# Nanobody variants against a marsupial galectin

The target was a galectin, a type of β-galactoside-binding protein, from the marsupial order Diprotodontia.

Target sequence, possibly a single domain: MNQEVHLEGLSLQPGARIKVKGFIQAAAKLFRINLGKDEQNIGLHFNPRFNYIGDHNVIVCNSRKGDRWGAEQRETNFPFEDMRTVEVNFIFEGKQFRVKLPNGHEFTFPNRLEMEEINFLSVYGDFYVRRVDFE

Starting sequence of the binder, a 118-residue nanobody (VHH): EVQLVESGGGLVQPGRSLTLSCAASGFSVRWYDNGWYRQAPGKQRELVAAIKSVYTYYADSVKGRFTISRDNAKNSIYLQMNSLRPEDTALYYCAAIDQLPNRDYTYWGQGTQVTVSS

In silico complex, binder last:
Amino acid sequence: MNQEVHLEGLSLQPGARIKVKGFIQAAAKLFRINLGKDEQNIGLHFNPRFNYIGDHNVIVCNSRKGDRWGAEQRETNFPFEDMRTVEVNFIFEGKQFRVKLPNGHEFTFPNRLEMEEINFLSVYGDFYVRRVDFE
Amino acid sequence: EVQLVESGGGLVQPGRSLTLSCAASGFSVRWYDNGWYRQAPGKQRELVAAIKSVYTYYADSVKGRFTISRDNAKNSIYLQMNSLRPEDTALYYCAAIDQLPNRDYTYWGQGTQVTVSS
Repeated sequence: MNQEVHLEGLSLQPGARIKVKGFIQAAAKLFRINLGKDEQNIGLHFNPRFNYIGDHNVIVCNSRKGDRWGAEQRETNFPFEDMRTVEVNFIFEGKQFRVKLPNGHEFTFPNRLEMEEINFLSVYGDFYVRRVDFE
Repeated sequence: EVQLVESGGGLVQPGRSLTLSCAASGFSVRWYDNGWYRQAPGKQRELVAAIKSVYTYYADSVKGRFTISRDNAKNSIYLQMNSLRPEDTALYYCAAIDQLPNRDYTYWGQGTQVTVSS
């Protein structure tokens, strides 16, 4: 079963809202939602880790330019459980991304790549995508 | 060609120390998550210690006794193992994880044997 989502050719402007709804698989280790210019240039890499290389129930966010990751931003407010359907909301605010977690907690991540628009979205890992909405 | 070569294993008495080394070539350890794993006979491979950016991890069974370090100039990863116990007997593997947005690639060494017995 294909668990990956890969959307290219997007032209999401500042103010865009992105909702990703999906099912977290049994015994999940991690999932990733990427918002960027393309596969090599990621403005927001959103990576909840249930159990991954010693990380337990932590959200790791980062950026990637070409073949290099930036500095990690770690969020310990972790409202995810396996075998649950959840919705994660992203708002592209231009100078930053805003992430709204299922439990109402919000945080921001800087637009380090200085992207003018979002052209690419991908989802990877132990997460079965049900729906992606753009507003 | 990506390679990881472990060294420094051996037979030691309980309570003694060993330092494992892992020399990397074909990539820069600085940009990867790095780990030491071990596999005892009849058991699954388990993570012992990891360096992920500025964060370190140790399995509960080795906390306070083992220390992972990375020397970017020598492109090498180390595991200092103090106060060794018989249950630390295992084949120890160095790993480098190339974390990509949409998948990971893990590179493994061949392993170096550590045997702790009287």

The site spanned β-strands and neighbouring loops. The target's strands presented the basic residues R32, R49, R64 and R74, along with acidic D55 and aromatic Y124. Its loops added packing surfaces at Y52, I53 and W69 and acids at E4, E39 and E72.

In the starting binder, CDR1 lay against target R68, CDR2 covered target I53 to D55 and R74, and CDR3 stretched across target R32, R64 and Y124. Numbering is sequential along each chain and follows no antibody scheme.

All structures and effects on binding were computed, with no experiment behind them. Each trial applied several edits to the best design so far, called the template, and was compared with it.

## Trial 1: S53N + Y57F + P101L

Predicted binding was essentially unchanged, so the template stayed. In CDR2, binder S53 had only grazed target E72, whereas asparagine packed against it and hydrogen-bonded to the backbone of target G70. Binder F57 rested on target G54 as tyrosine had. In CDR3, P101L kept contact with target I42 and reached E39, but gave up target N34, R64 and W69. Gains and losses may have cancelled.

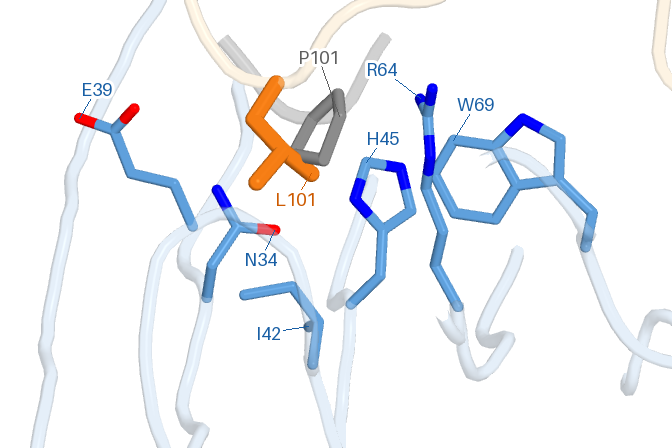
Binder edit P101L, with the old side chain gray, the new one orange and target residues including N34, E39 and I42 blue. Here and below, any dashes link polar atoms that lie close in one sampled model; some don't hold up in repeat predictions, and the text doesn't count them.

## Trial 2: K52N + N102R + D104Q

This variant ranked far worse. Binder K52, in CDR2, had formed a salt bridge with target D55 and a hydrogen bond to the backbone of target I53. Binder D104, in CDR3, had paired with target R32. The neutral amides replacing them hardly reached the target, and a new salt bridge from binder R102 to target E4 apparently could not compensate.

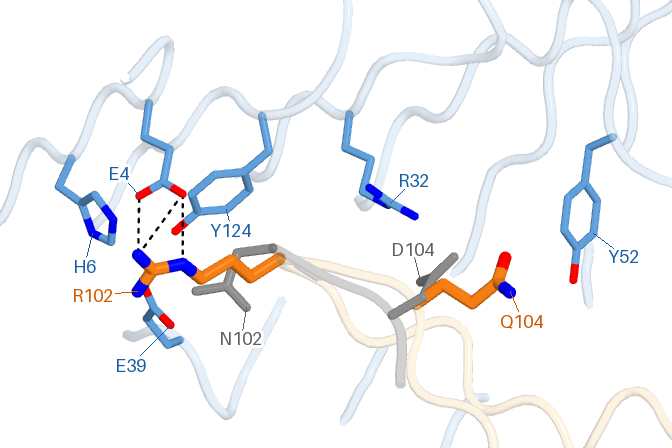
Binder edits N102R + D104Q with target E4, R32, Y52 and Y124.

## Trial 3: S53D + R103F

The modelled interaction got stronger, and this variant became the template. Binder D53 packed against target E72 and hydrogen-bonded to its backbone, which may have outweighed bringing two acids together. In CDR3, F103 lay against target Y124 as arginine had, while binder W31 gained contact with target W69. Neither edit was tested alone, so the credit cannot be divided.

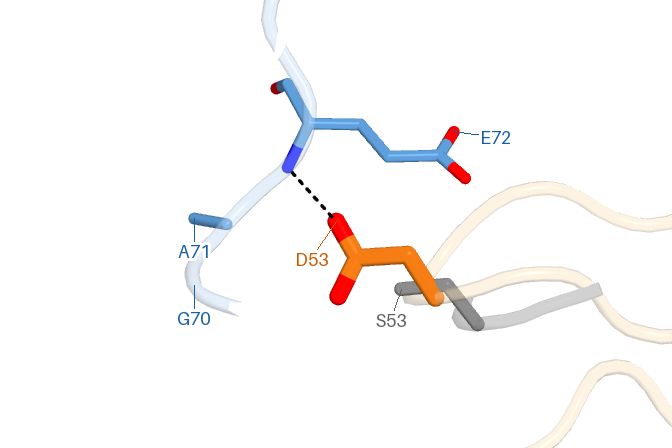
Binder edit S53D with target G70, A71 and E72.

## Trial 4: D33L + Y55W + Y57F

Predicted binding was reduced. In CDR1, leucine preserved packing against target I53 but could not replace the hydrogen bond from binder D33 to target Y52. In CDR2, Y55 had rested on target E72 and R74, whereas the bulkier tryptophan made only glancing contacts. Binder K52 also lost its hold on target I53, though it gained a salt bridge to E72. Binder F57 still met target G54, making it a less likely cause.

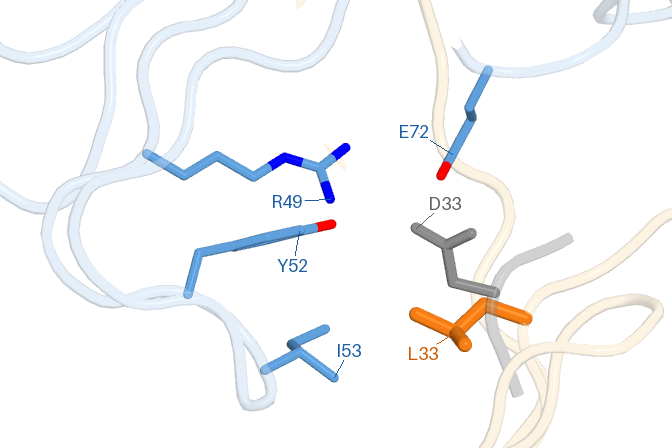
Binder edit D33L with target R49, Y52, I53 and E72.

## Trial 5: Y55N + I97A + N102D

The design ranked far worse, and its position on the target could not be modelled reliably. In the template, binder Y55 had packed against target E72 and R74, while in CDR3, I97 met target I53 and N102 hydrogen-bonded to target S122. Shrinking the first two side chains plausibly removed useful packing.

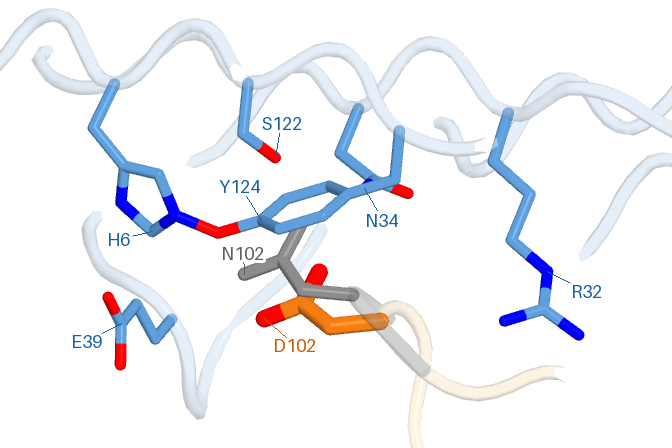
Binder edit N102D with target R32, S122 and Y124.

## Trial 6: K52R + Q99F + F103M

Predicted binding was sharply reduced, with no dependable model of the complex. Binder Q99, in CDR3, had hydrogen-bonded to target R32, R49 and Y52, which a phenyl ring cannot do. K52R kept the charge but changed its shape, and F103M removed a ring from beside target Y124. Losing the glutamine's polar network is a plausible but unproven explanation.

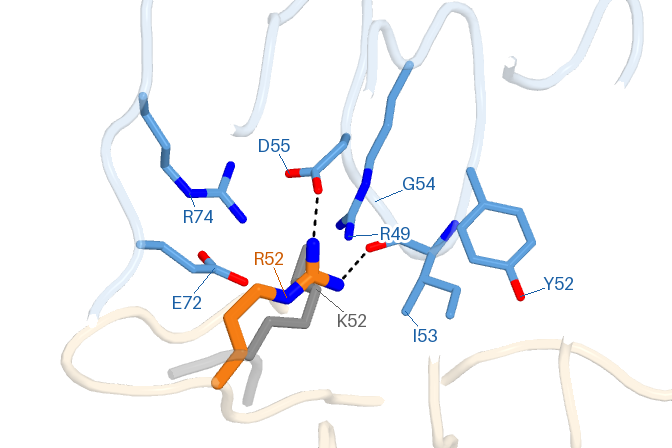
Binder edit K52R with target I53, D55 and R74.

## Trial 7: D33E + Y57F + D104E

The modelled interaction got weaker. Binder E33 reached target R49 for a salt bridge but abandoned the aspartate's contacts with target Y52 and I53, and binder Q99 lost its hydrogen bond to target R49. Binder E104 stayed paired with target R32 and added contact with Y52, while binder F57 remained on target G54. The longer acids may have disturbed their neighbours despite conserving charge.

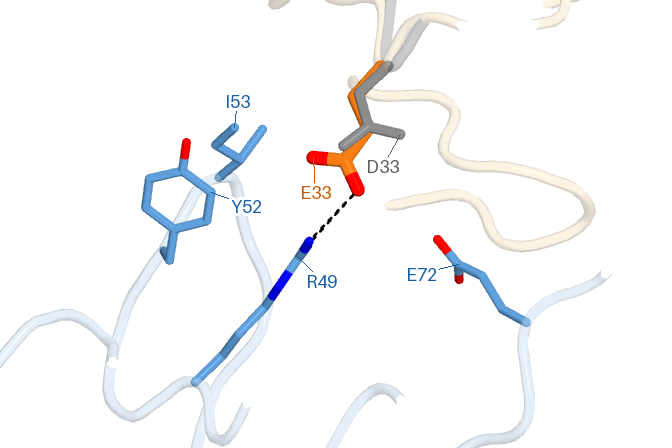
Binder edit D33E with target R49, Y52 and I53.

## Trial 8: D33Y + Q99D + P101W

This combination ranked far worse and yielded no trustworthy binding geometry. Large rings replaced binder D33, which had hydrogen-bonded to target Y52, and binder P101, which had rested on target R64, so crowding is one possibility. Q99D might seem suited to the nearby target arginines, but aspartate is shorter than glutamine and lacks its hydrogen-bond donor.

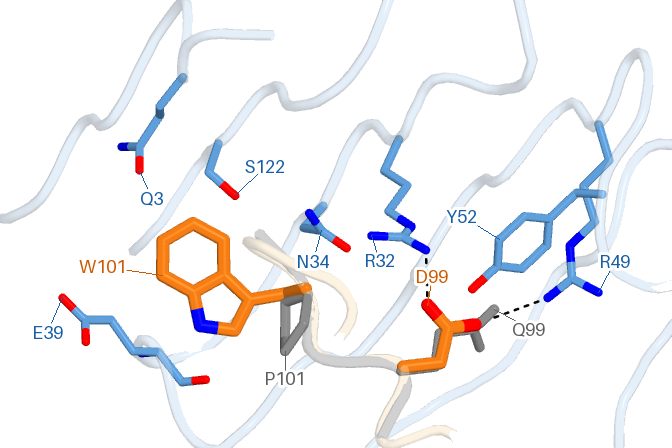
Binder edits Q99D + P101W with target R32, N34, R49 and Y52.

## Trial 9: K52F + N102K

Predicted binding was greatly reduced, and the binder's placement was uncertain. Phenylalanine could supply neither binder K52's salt bridge to target D55 nor its hydrogen bond to the backbone of target I53. N102K also put a long, charged side chain where asparagine had met target S122 and Y124. Either could have contributed.

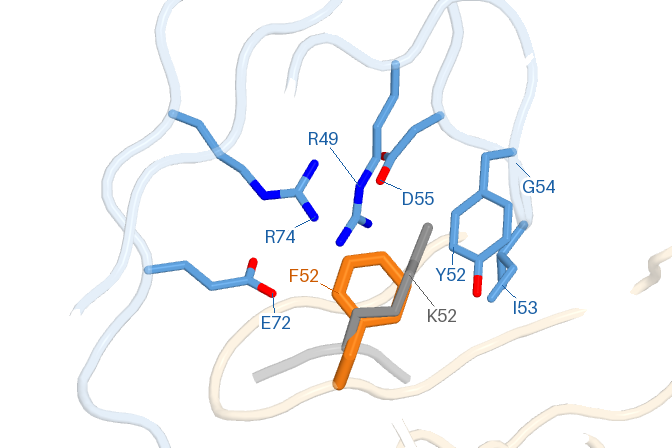
Binder edit K52F with target I53, G54 and D55.

## Trial 10: W31Y + N102S + F103G

The variant ranked better, and all three edits entered the template. In CDR1, Y31 packed against target R68 and W69 as tryptophan had. The small binder residues S102 and G103 largely withdrew from target Y124. Elsewhere, binder D33, Q99 and P101 gained packing against target Y52, W69 and E39 respectively, while some CDR3 hydrogen bonds disappeared. The loop may have settled differently, but the contacts do not clearly explain the gain.

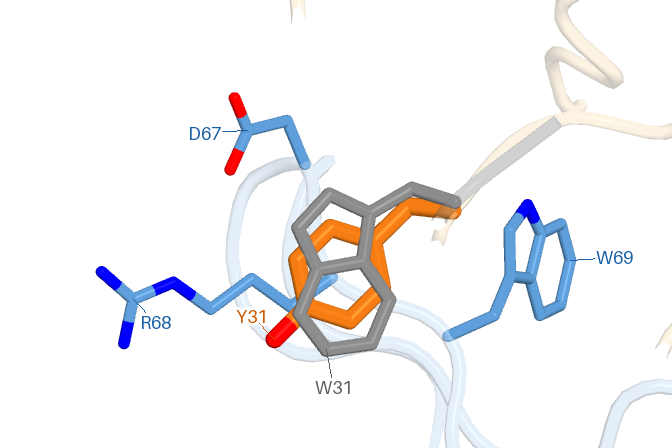
Binder edit W31Y with target D67, R68 and W69.

## Trial 11: D53S + I97T + D98F

The modelled interaction got much weaker. In CDR3, D98F traded a salt bridge with target R64 for a ring that found no consistent partner. D53S removed the hydrogen bond to the backbone of target E72. Binder T97 still touched target I53, although threonine offers less nonpolar surface. These losses probably added up.

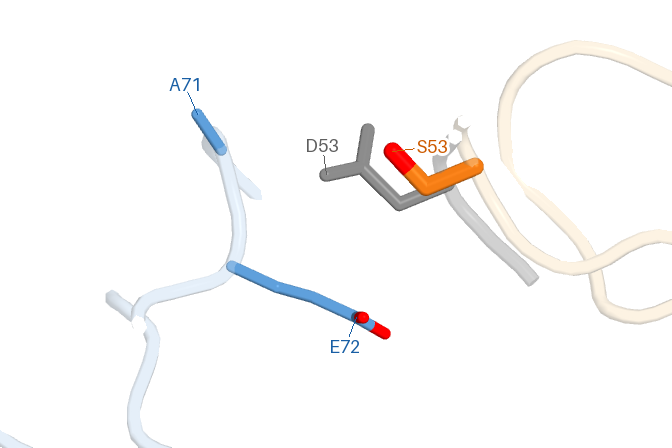
Binder edit D53S with target A71 and E72.

## Trial 12: Y55Q + Q99T

This pair ranked far worse, and no reliable complex emerged. Y55Q removed the ring that had lain against target E72 and R74. At binder position 99, threonine was probably too short to reproduce glutamine's hydrogen bonds to target R32 and R49.

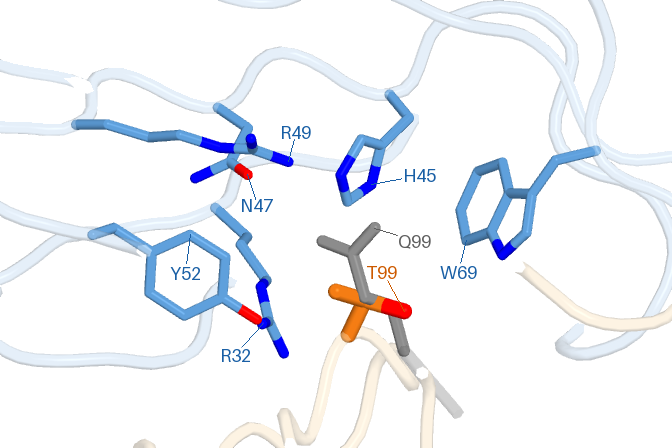
Binder edit Q99T with target R32, R49 and W69.

## Trial 13: Y31F + Y57R + L100N

Predicted binding was strongly reduced. Binder F31 kept contact with target R68 but lost W69. Binder R57 bonded to target D55 and the backbone of I53, but sat near the like charges of target R49 and R74, and binder K52 lost its own bond to that backbone. Repulsion and competition may have outweighed the gains, which included hydrogen bonds from binder N100 to target R32 and R64.

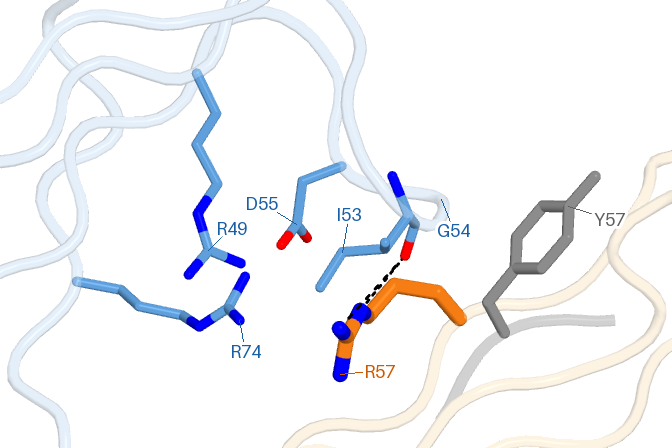
Binder edit Y57R with target R49, I53, D55 and R74.

## Trial 14: Y31F + D53S + I97Y

The result ranked far worse than the template. Binder F31 again lost target W69, and binder S53 again lacked the hydrogen bond to the backbone of target E72. Binder Y97 still packed against target I53, but its bulk may have shifted nearby residues, since binder D33 stopped packing against target Y52.

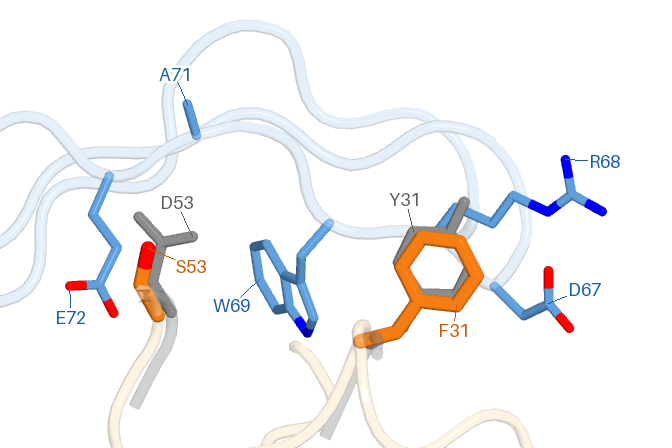
Binder edits Y31F + D53S with target R68, W69 and E72.

## Trial 15: S102N + G103R + Y105R

Predicted binding was improved, and these CDR3 edits were kept. The first two restored the starting residues, but binder N102 now hydrogen-bonded to target H6, and the backbone of binder R103 to target R32. Binder Y105 had lacked a steady partner, and its replacement sat near the like charge of target R64, offering no obvious benefit. The gain may partly reflect rearrangement, as binder D33 acquired a salt bridge with target R49, and binder D98 and Q99 hydrogen-bonded to target W69 and N47 respectively.

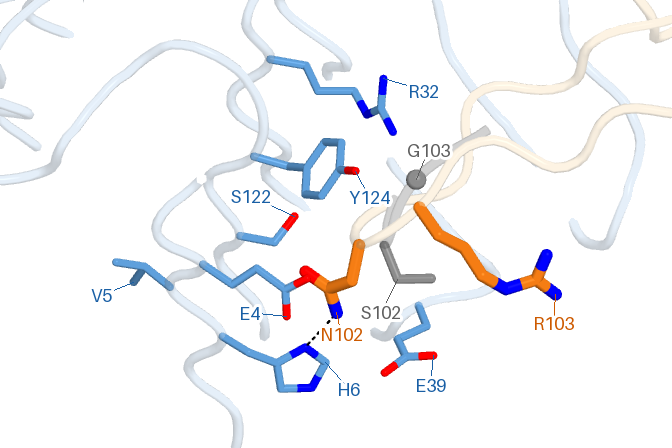
Binder edits S102N + G103R with target H6, R32 and Y124.

## The final design: W31Y + S53D + Y105R

Trial 15 gave the best design overall. With three net edits, it ranked far better than the start, and its interface was predicted with confidence.

Final sequence: EVQLVESGGGLVQPGRSLTLSCAASGFSVRYYDNGWYRQAPGKQRELVAAIKDVYTYYADSVKGRFTISRDNAKNSIYLQMNSLRPEDTALYYCAAIDQLPNRDRTYWGQGTQVTVSS

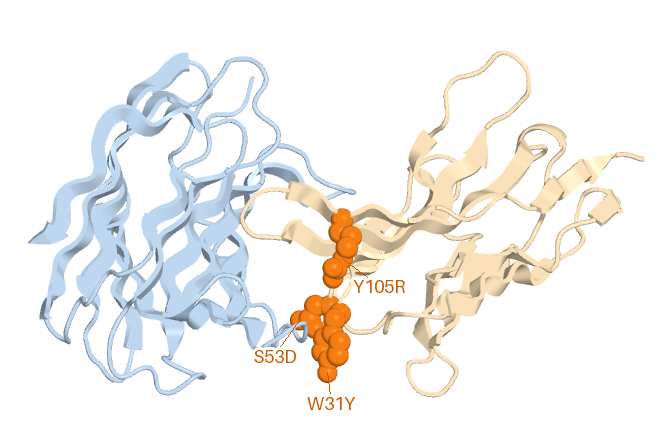
The final complex, with the target pale blue, the binder pale orange and side chains that differ from the start as orange spheres.

## What this target wants from a binder

Because edits came in groups, preferences at single positions are inferences. The predictions favored binder acids facing the target's arginines: D33 opposite target R49, D98 opposite target R64 and D104 opposite target R32. They also favored binder K52 for pairing with target D55, and binder Q99 for hydrogen bonding around target R32. Every variant that replaced either of those two ranked far worse.

For packing, the predictions favored binder I97 against target I53, binder Y55 against target E72 and R74, and binder Y31 against target R68 and W69. Binder D53 appeared useful for reaching the backbone of target E72, while binder positions 102 and 103 accepted more than one kind of side chain.

The predictions argued against neutralizing the salt bridges, lengthening the binder's acids, resizing binder residues 55 and 97, or placing arginine at binder position 57, close to target R49 and R74.